# Substitutions in a nanobody designed against an Lrp/AsnC family regulator

The target is an Lrp/AsnC family transcriptional regulator from Pectinatus.

Target sequence: MDNLDIKILYLLKENSRITIKEISKKINLTAPAVKSRINKLVESKLIESFTIKISRSLEKRNLIAFITLFMKTTAHAQLQHFLKNNICVVEAYRISGQGCYLIKVIYENDDELVAFLNNISLYGTHQINTTIEQVK

Starting nanobody, numbered sequentially along the chain: DVQLVESGGGLVQPGGSLRLSCAASESIFSDEQLAWYRQGPGEQRELVAVIDSEGDALYADSVKGRFTISRDNAKNMVYLLMSNLRPEDTAVYYCNREGLSPWGQGTQVTVSS

The predicted pose of the binder on its target:
Amino acid sequence: MDNLDIKILYLLKENSRITIKEISKKINLTAPAVKSRINKLVESKLIESFTIKISRSLEKRNLIAFITLFMKTTAHAQLQHFLKNNICVVEAYRISGQGCYLIKVIYENDDELVAFLNNISLYGTHQINTTIEQVK
Amino acid sequence: DVQLVESGGGLVQPGGSLRLSCAASESIFSDEQLAWYRQGPGEQRELVAVIDSEGDALYADSVKGRFTISRDNAKNMVYLLMSNLRPEDTAVYYCNREGLSPWGQGTQVTVSS
């Protein structure tokens, strides 16, 4: 990956609807050369995906909580499988400190959050912070 | 679409045993984690036991030592052997893939003298 690839990535990160023509003008490459570089970035997984952000007001599941899980078992693989497959989980990290996870969930209502917490209770105890306001 | 059908419930006296069965409508992938849940009268559904693809199991404290989860991937079956049953084990029991919708009809277990 070279400096031209980095410039292409930056332009796409700022505006993913930027045209290949616009990129080619900004970095002084032909349109076929820009297209070829983008295809290679996708093939190598340096561009992982193209997607959109939808307004949270349009999403049914729009409430956010952060959960710190303190493991009482060694069943990390089972927990990680559950977290990877649960629709409420948007991010999950194994954090410093043995057996600890930080989990970001989105949910629709209290019943959905309680169901999630009941599922993780087999693995350990938790602390929960619901969000009041998103600042950034 | 995987459909899971629970069976084997019934009326049993305290101290008795039951073996619950869960049949999948499609083959279970070898990396699937499978679980038994239960829901008592007026209660929320609770996780009872989980078994991973290697056959390693975890149990809720309330059933540890009394219940055994097992799986037979060749037959697409999951089992829950319940021993030394107590009145508080009375519930509808569900088999599921880690709490994902949809849920089956469940099988009723009633422990009463």

All structures and binding effects here are computed estimates that still need experimental confirmation.

Does L100G leave the predicted affinity of the starting nanobody intact? No, predicted affinity actually increases. The binder's L100, in CDR3, only grazes target N85, and glycine makes no steady contact at all. Elsewhere, binder framework residue R45 gains a backbone hydrogen bond to target N118. The leucine apparently contributes little, and removing it may let the nanobody settle differently. This design becomes the reference, the best so far, on which the next round builds.

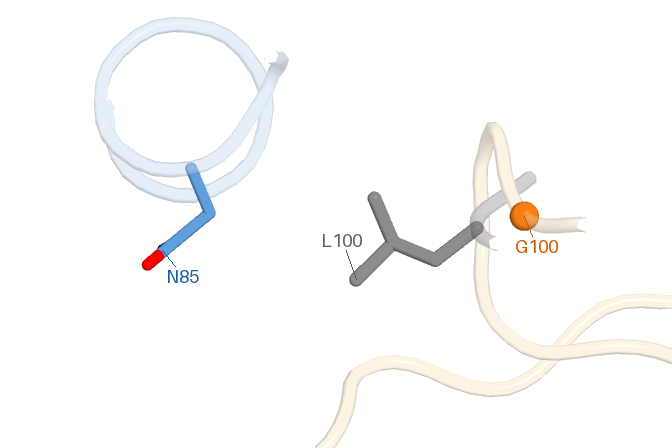
L100G beside target N85, with the old side chain in gray, the new one in orange and target residues in blue. The close-ups each come from a single predicted structure, whose polar contacts are dashed; the text counts only contacts that most of the models share.

Does D56E strengthen the binder's modelled hold on the target? No, predicted binding stays roughly where it was. Binder position 56, in CDR2, makes a backbone hydrogen bond to target Q78 as either aspartate or glutamate. A bond through the backbone plausibly cares little about an extra carbon in the side chain. The reference keeps D56.

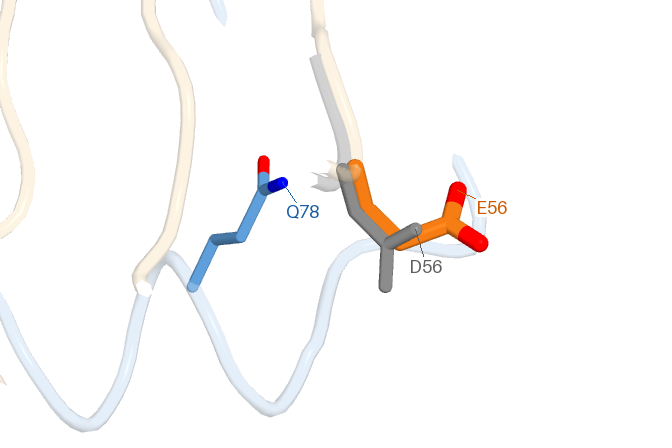
D56E beside target Q78.

Is G99A expected to be affinity-enhancing or affinity-reducing? It is expected to be reducing. The binder's G99, in CDR3, lightly brushes target F82, N86 and N119. Alanine instead rests against target N85, while the binder loses its hydrogen bonds from R45 to target N118 and from D52 to target Q78. Even a methyl group may shift a loop that relies on glycine's small size or flexibility, so G99 stays.

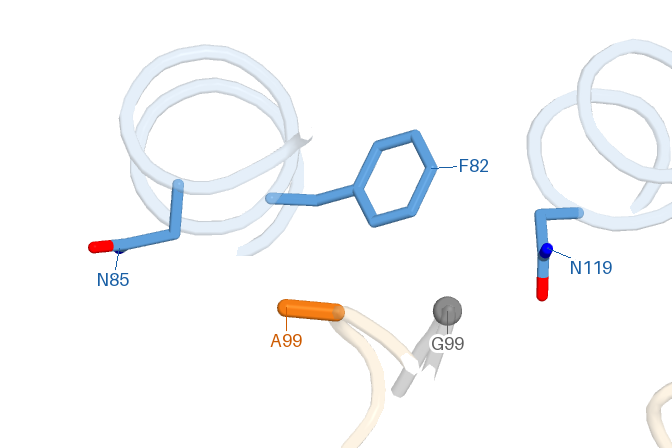
G99A with target F82, N85 and N119.

Does D31I preserve the computed affinity? No, it drops sharply. In the reference, the binder's CDR1 residue D31 makes only glancing contact with target H81, yet with isoleucine the nanobody can no longer be placed reliably on the target. So light a contact does not explain the loss, though a branched, hydrophobic side chain may suit this loop poorly. D31 is retained.

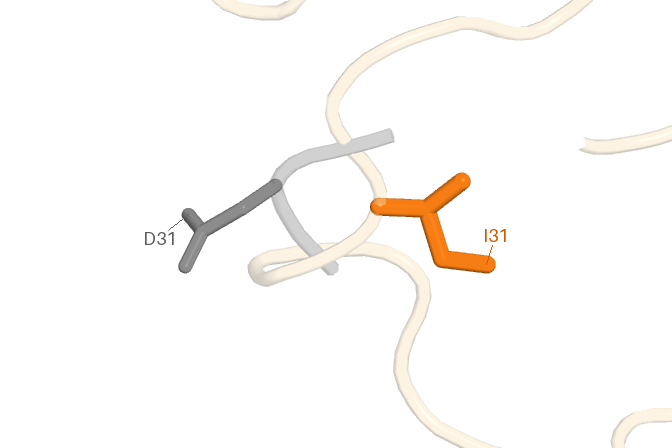
D31I, with the variant laid onto the earlier design's pose and no target residue close enough to be drawn.

Does D31F+E98D+G99R tighten the binder's predicted grip? No, predicted binding gets much weaker, and no dependable complex emerges. In the reference, the binder's CDR3 residue E98 lies against target F82 and Y123 and hydrogen-bonds to Y123, which the shorter aspartate might struggle to reach. The other substitutions put bulky side chains near target H81 and in place of the loop's glycine 99. The blame cannot be divided among them, and none is kept.

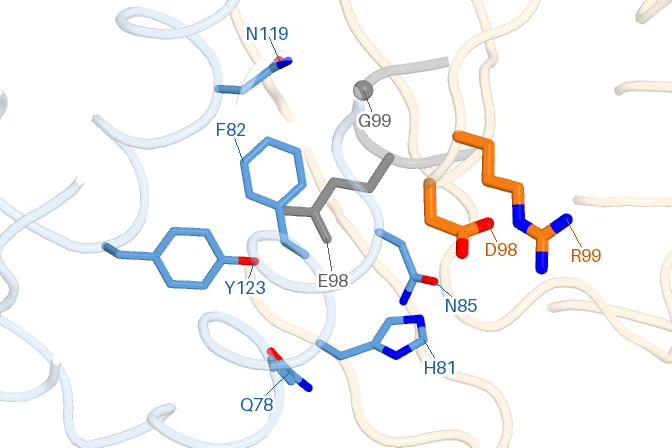
E98D+G99R with target Q78, H81, F82, N85, N119 and Y123.

Should V50Y be expected to raise affinity or lower it? The expectation is a large fall. The binder's V50, in CDR2, sits against target L122, a natural pairing of small hydrophobic side chains. With tyrosine, the binding arrangement becomes uncertain, probably because the ring needs more room than this spot offers. The reference keeps valine.

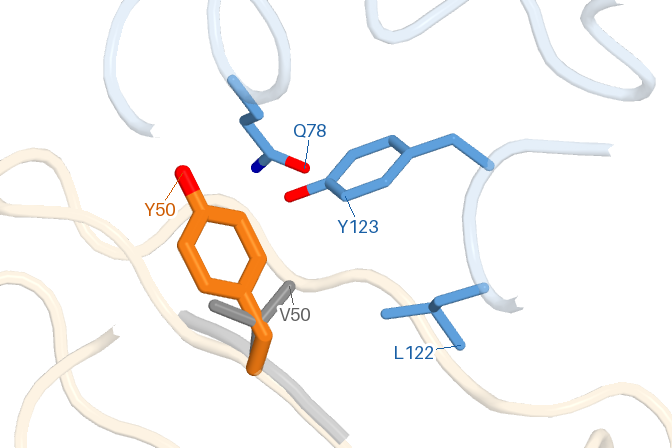
V50Y near target Q78, L122 and Y123, with the variant laid onto the earlier design's pose.

Does predicted affinity remain intact with L58F? No, it falls steeply. The binder's L58, also in CDR2, nestles among target T73, A75, L122 and Y123. Phenylalanine is hydrophobic too, but it leaves the nanobody without a trustworthy docking position. Shape seems to matter here, as a broad, rigid ring may not fit where leucine does. L58 remains.

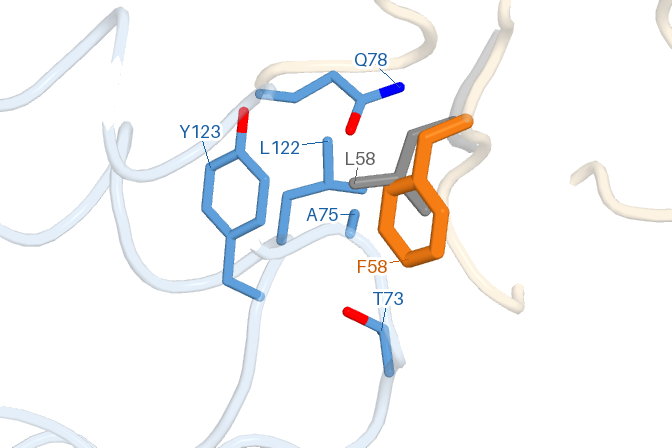
L58F with target T73, A75, Q78, L122 and Y123.

Does D52T strengthen binding in the model? No, modelled binding becomes far weaker. The binder's CDR2 residue D52 both leans on target Q78 and hydrogen-bonds to it, whereas threonine keeps the contact without the bond. That bond alone may not account for so large a drop, and threonine's branching next to the backbone could also be awkward for the loop. The substitution is discarded.

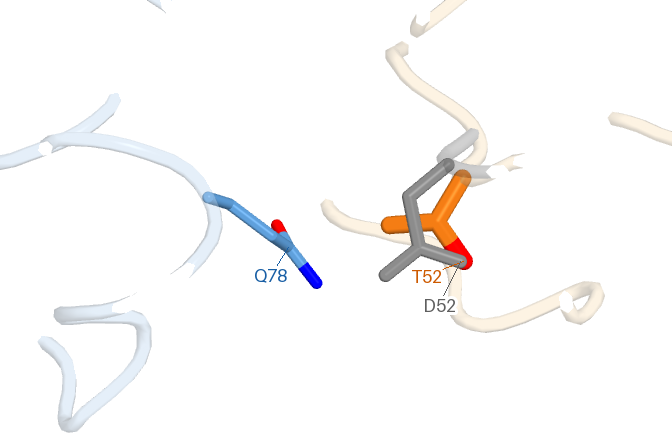
D52T beside target Q78.

Is Q33S predicted to enhance affinity or reduce it? It is predicted to reduce it. The binder's Q33, in CDR1, hydrogen-bonds to the backbone of target Q78 and lies against Q78 and H81, while serine hardly reaches Q78. Binder D52 and D56 also lose their hydrogen bonds to that residue, and binder V50 leaves target L122. A new backbone hydrogen bond between binder L47 and target N118 does not make up the difference. Serine is probably too short to anchor this region, and Q33 is retained.

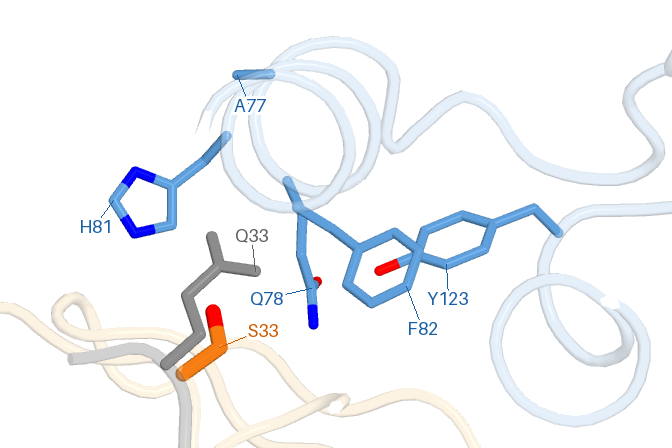
Q33S with target A77, Q78, H81, F82 and Y123.

Does D52N+L58F+G99L leave the expected affinity unchanged? No, expected affinity drops a long way, and the complex cannot be modelled with confidence. The substitutions alter the binder's contact with target Q78, its fit beside target L122 and Y123, and its CDR3 glycine. Since L58F is so damaging alone, this round says little about the other two. The reference stands.

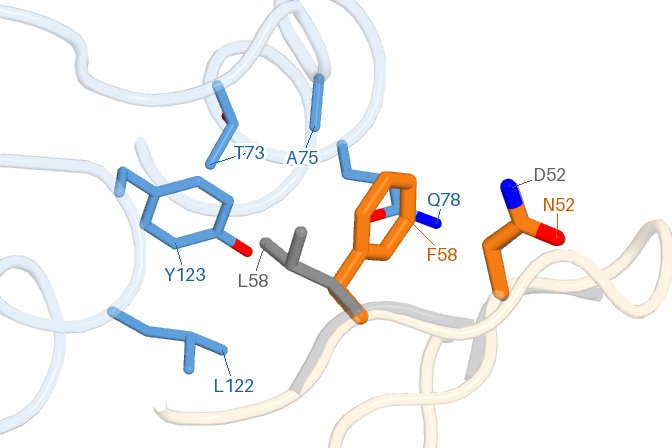
L58F+D52N near target T73, A75, Q78, L122 and Y123, with the variant laid onto the earlier design's pose.

Does Y59L give the binder a firmer predicted hold? No, the predicted hold is about the same. Binder position 59, in CDR2, only skims target L122 as either tyrosine or leucine, which suggests a peripheral role. Binder R45 loses its backbone hydrogen bond to target N118, and binder L58 its contact with target A75, at no clear cost. With nothing gained, Y59 stays.

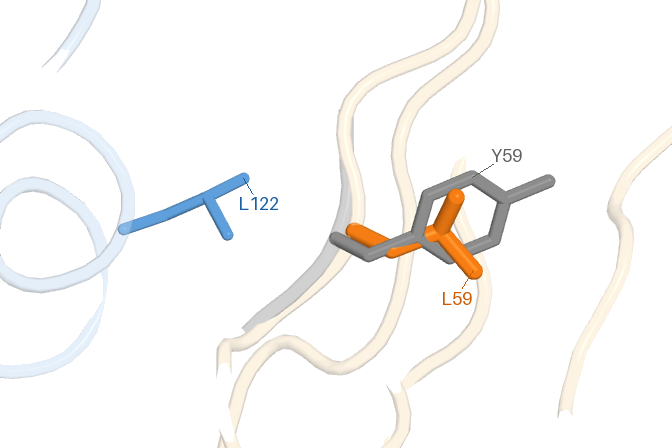
Y59L beside target L122.

Which way is D31W expected to move affinity? It is expected to move far downward. Tryptophan replaces the binder aspartate that just brushes target H81, and no reliable binding mode is found. As with isoleucine, the contacts offer no explanation, but both results suggest that this position tolerates hydrophobic bulk poorly. The reference is unchanged.

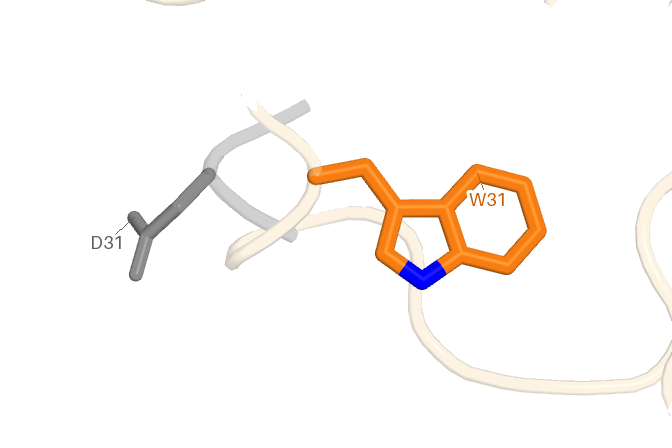
D31W, with no target residue close enough to be drawn.

Does D56F+E98L+G99R maintain the computed affinity? No, it drops heavily. Binder F56 lacks the backbone hydrogen bond to target Q78 and only grazes Q78 and A75. Binder L98 lies against target F82 and N119, with a backbone hydrogen bond to N119, but gives up target Y123. Binder R99 makes scant contact with target N85. No single cause is isolated, although every design that replaces G99 has fared worse. None of these substitutions is carried forward.

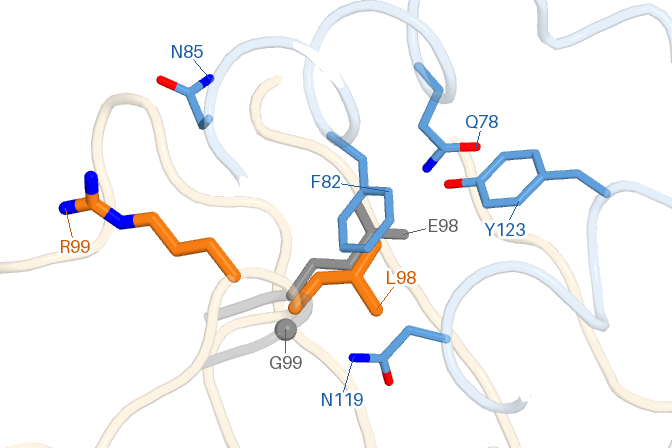
E98L+G99R with target Q78, F82, N85, N119 and Y123.

Does D52S+L58V+E98M strengthen the modelled interaction? No, it stays at roughly the same predicted strength. Binder S52 scarcely meets target Q78, binder V58 retains only target L122, and binder M98 trades target Y123 for N119 while staying on F82. Meanwhile, binder L47 gains packing and a backbone hydrogen bond with target N118, binder V50 moves from target L122 to Q78, and binder Q44 leaves target V114. Gains and losses may cancel, and the hydrogen bonds of binder D52 and E98 appear dispensable in this combination. The reference is kept.

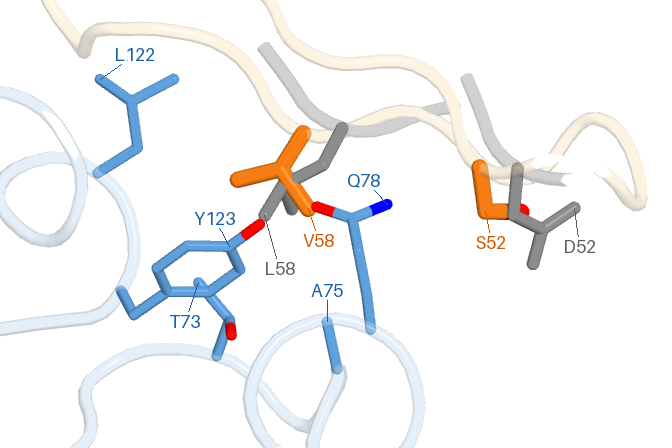
L58V+D52S with target T73, A75, Q78, L122 and Y123.

Is D56S expected to help affinity or hurt it? It is expected to do neither. Like glutamate, serine preserves the binder's backbone hydrogen bond to target Q78, so a negative charge seems unnecessary here. Binder E98 gains a hydrogen bond to target N119, while binder R45 and D52 lose theirs to target N118 and Q78. D56 remains in the reference.

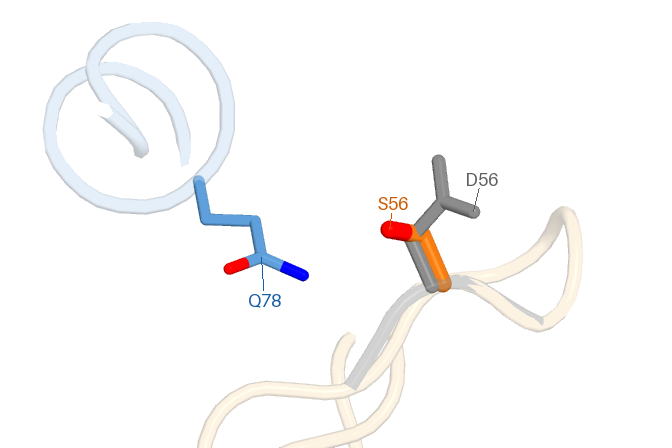
D56S beside target Q78.

Does V50W leave predicted affinity where it was? No, predicted affinity plunges. With tryptophan in place of the binder valine that touches target L122, the nanobody has no convincing position on the target. This echoes the tyrosine result and supports the inference that the site is too tight for an aromatic ring. V50 stays.

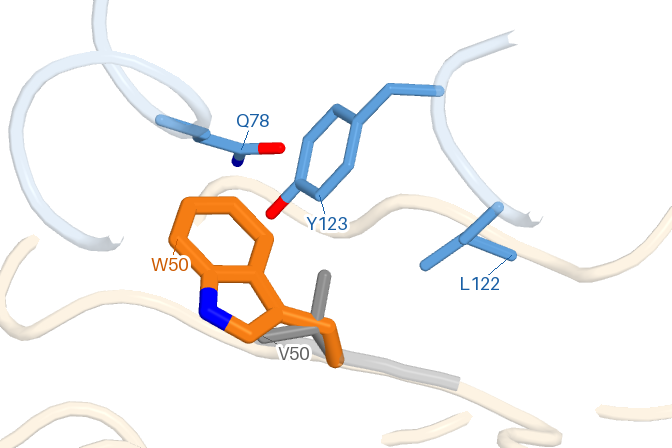
V50W near target Q78, L122 and Y123, with the variant laid onto the earlier design's pose.

Does D31N+E98Q+G100K strengthen the binder's computed hold? Yes, computed binding is stronger. Binder N31 still only brushes target H81, binder Q98 keeps the contact with target F82 and the hydrogen bond to Y123, and binder K100 lightly touches target N85. Binder L47 gains a backbone hydrogen bond to target N118, and binder V50 shifts from target L122 to Q78. Binder Q44 loses contact with target V114, and binder D52 loses its hydrogen bond to target Q78.

Swapping acids for amides preserves shape and polarity, and with the added lysine it makes the binder less negative. That may suit a largely uncharged target surface, but no substitution can be credited individually. All three enter the new reference.

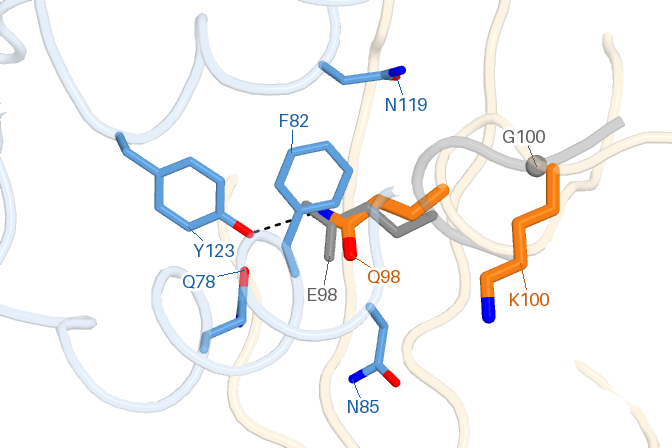
E98Q+G100K with target Q78, F82, N85, N119 and Y123.

Is Q33N expected to be affinity-enhancing or affinity-reducing? It is expected to be enhancing. Asparagine keeps the binder's hydrogen bond to the backbone of target Q78, though it gives up glutamine's packing against Q78 and H81. Binder Q98 now also rests against target N119 and hydrogen-bonds to its backbone. Unlike serine, the shorter amide still makes the anchoring bond, and it may let CDR3 settle closer. Q33N is kept.

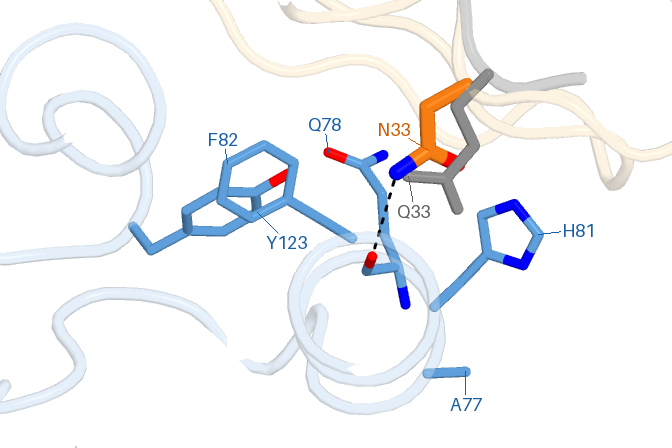
Q33N with target A77, Q78, H81, F82 and Y123.

The best design overall carries D31N+Q33N+E98Q+L100K relative to the start. It is predicted to bind far better than the starting nanobody, with moderate confidence in the modelled interface.

Final sequence: DVQLVESGGGLVQPGGSLRLSCAASESIFSNENLAWYRQGPGEQRELVAVIDSEGDALYADSVKGRFTISRDNAKNMVYLLMSNLRPEDTAVYYCNRQGKSPWGQGTQVTVSS

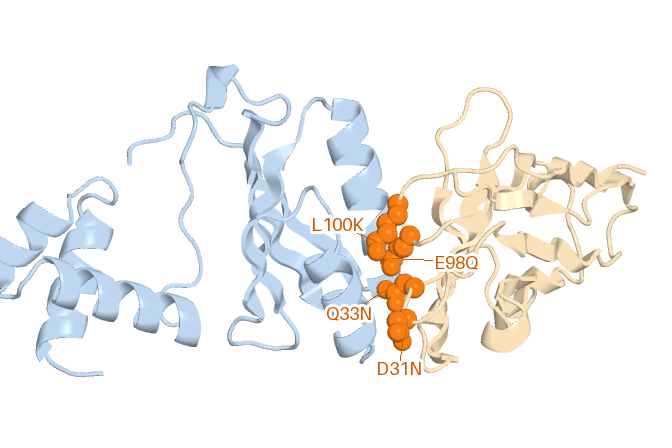
The whole final complex, with the target in pale blue, the binder in pale orange and the side chains that differ from the start as orange spheres.

For this target, the predictions favor compact polar groups around its helical residues Q78 and H81. At binder position 33 they favor an amide that reaches the backbone of Q78, with asparagine ahead of glutamine and serine behind both. Binder N31 makes a backbone hydrogen bond to target H81 in the final model, and binder D52 rests against target Q78. Binder position 56 bonds to Q78 through its backbone and accepts aspartate, glutamate or serine.

Around target L122, the predictions favor modest aliphatic side chains. Binder L58 meets target T73, L122 and Y123, binder L47 covers target N118, N119 and L122, and binder V50 lies against nearby Q78. Framework hydrogen bonds from binder Y37 to target N119, and from the backbones of binder R45 and L47 to target N118, extend the interface. In CDR3, the favored design uses glutamine at 98 to bridge target F82, N119 and Y123, followed by glycine at 99. Position 100 needs no close contact, and both glycine and lysine appear there in improved designs.

The predictions disfavor aromatic rings at binder positions 50 and 58, hydrophobic bulk at 31, threonine at 52 and replacement of G99. Overall, they favor small adjustments to polar side chains over added bulk.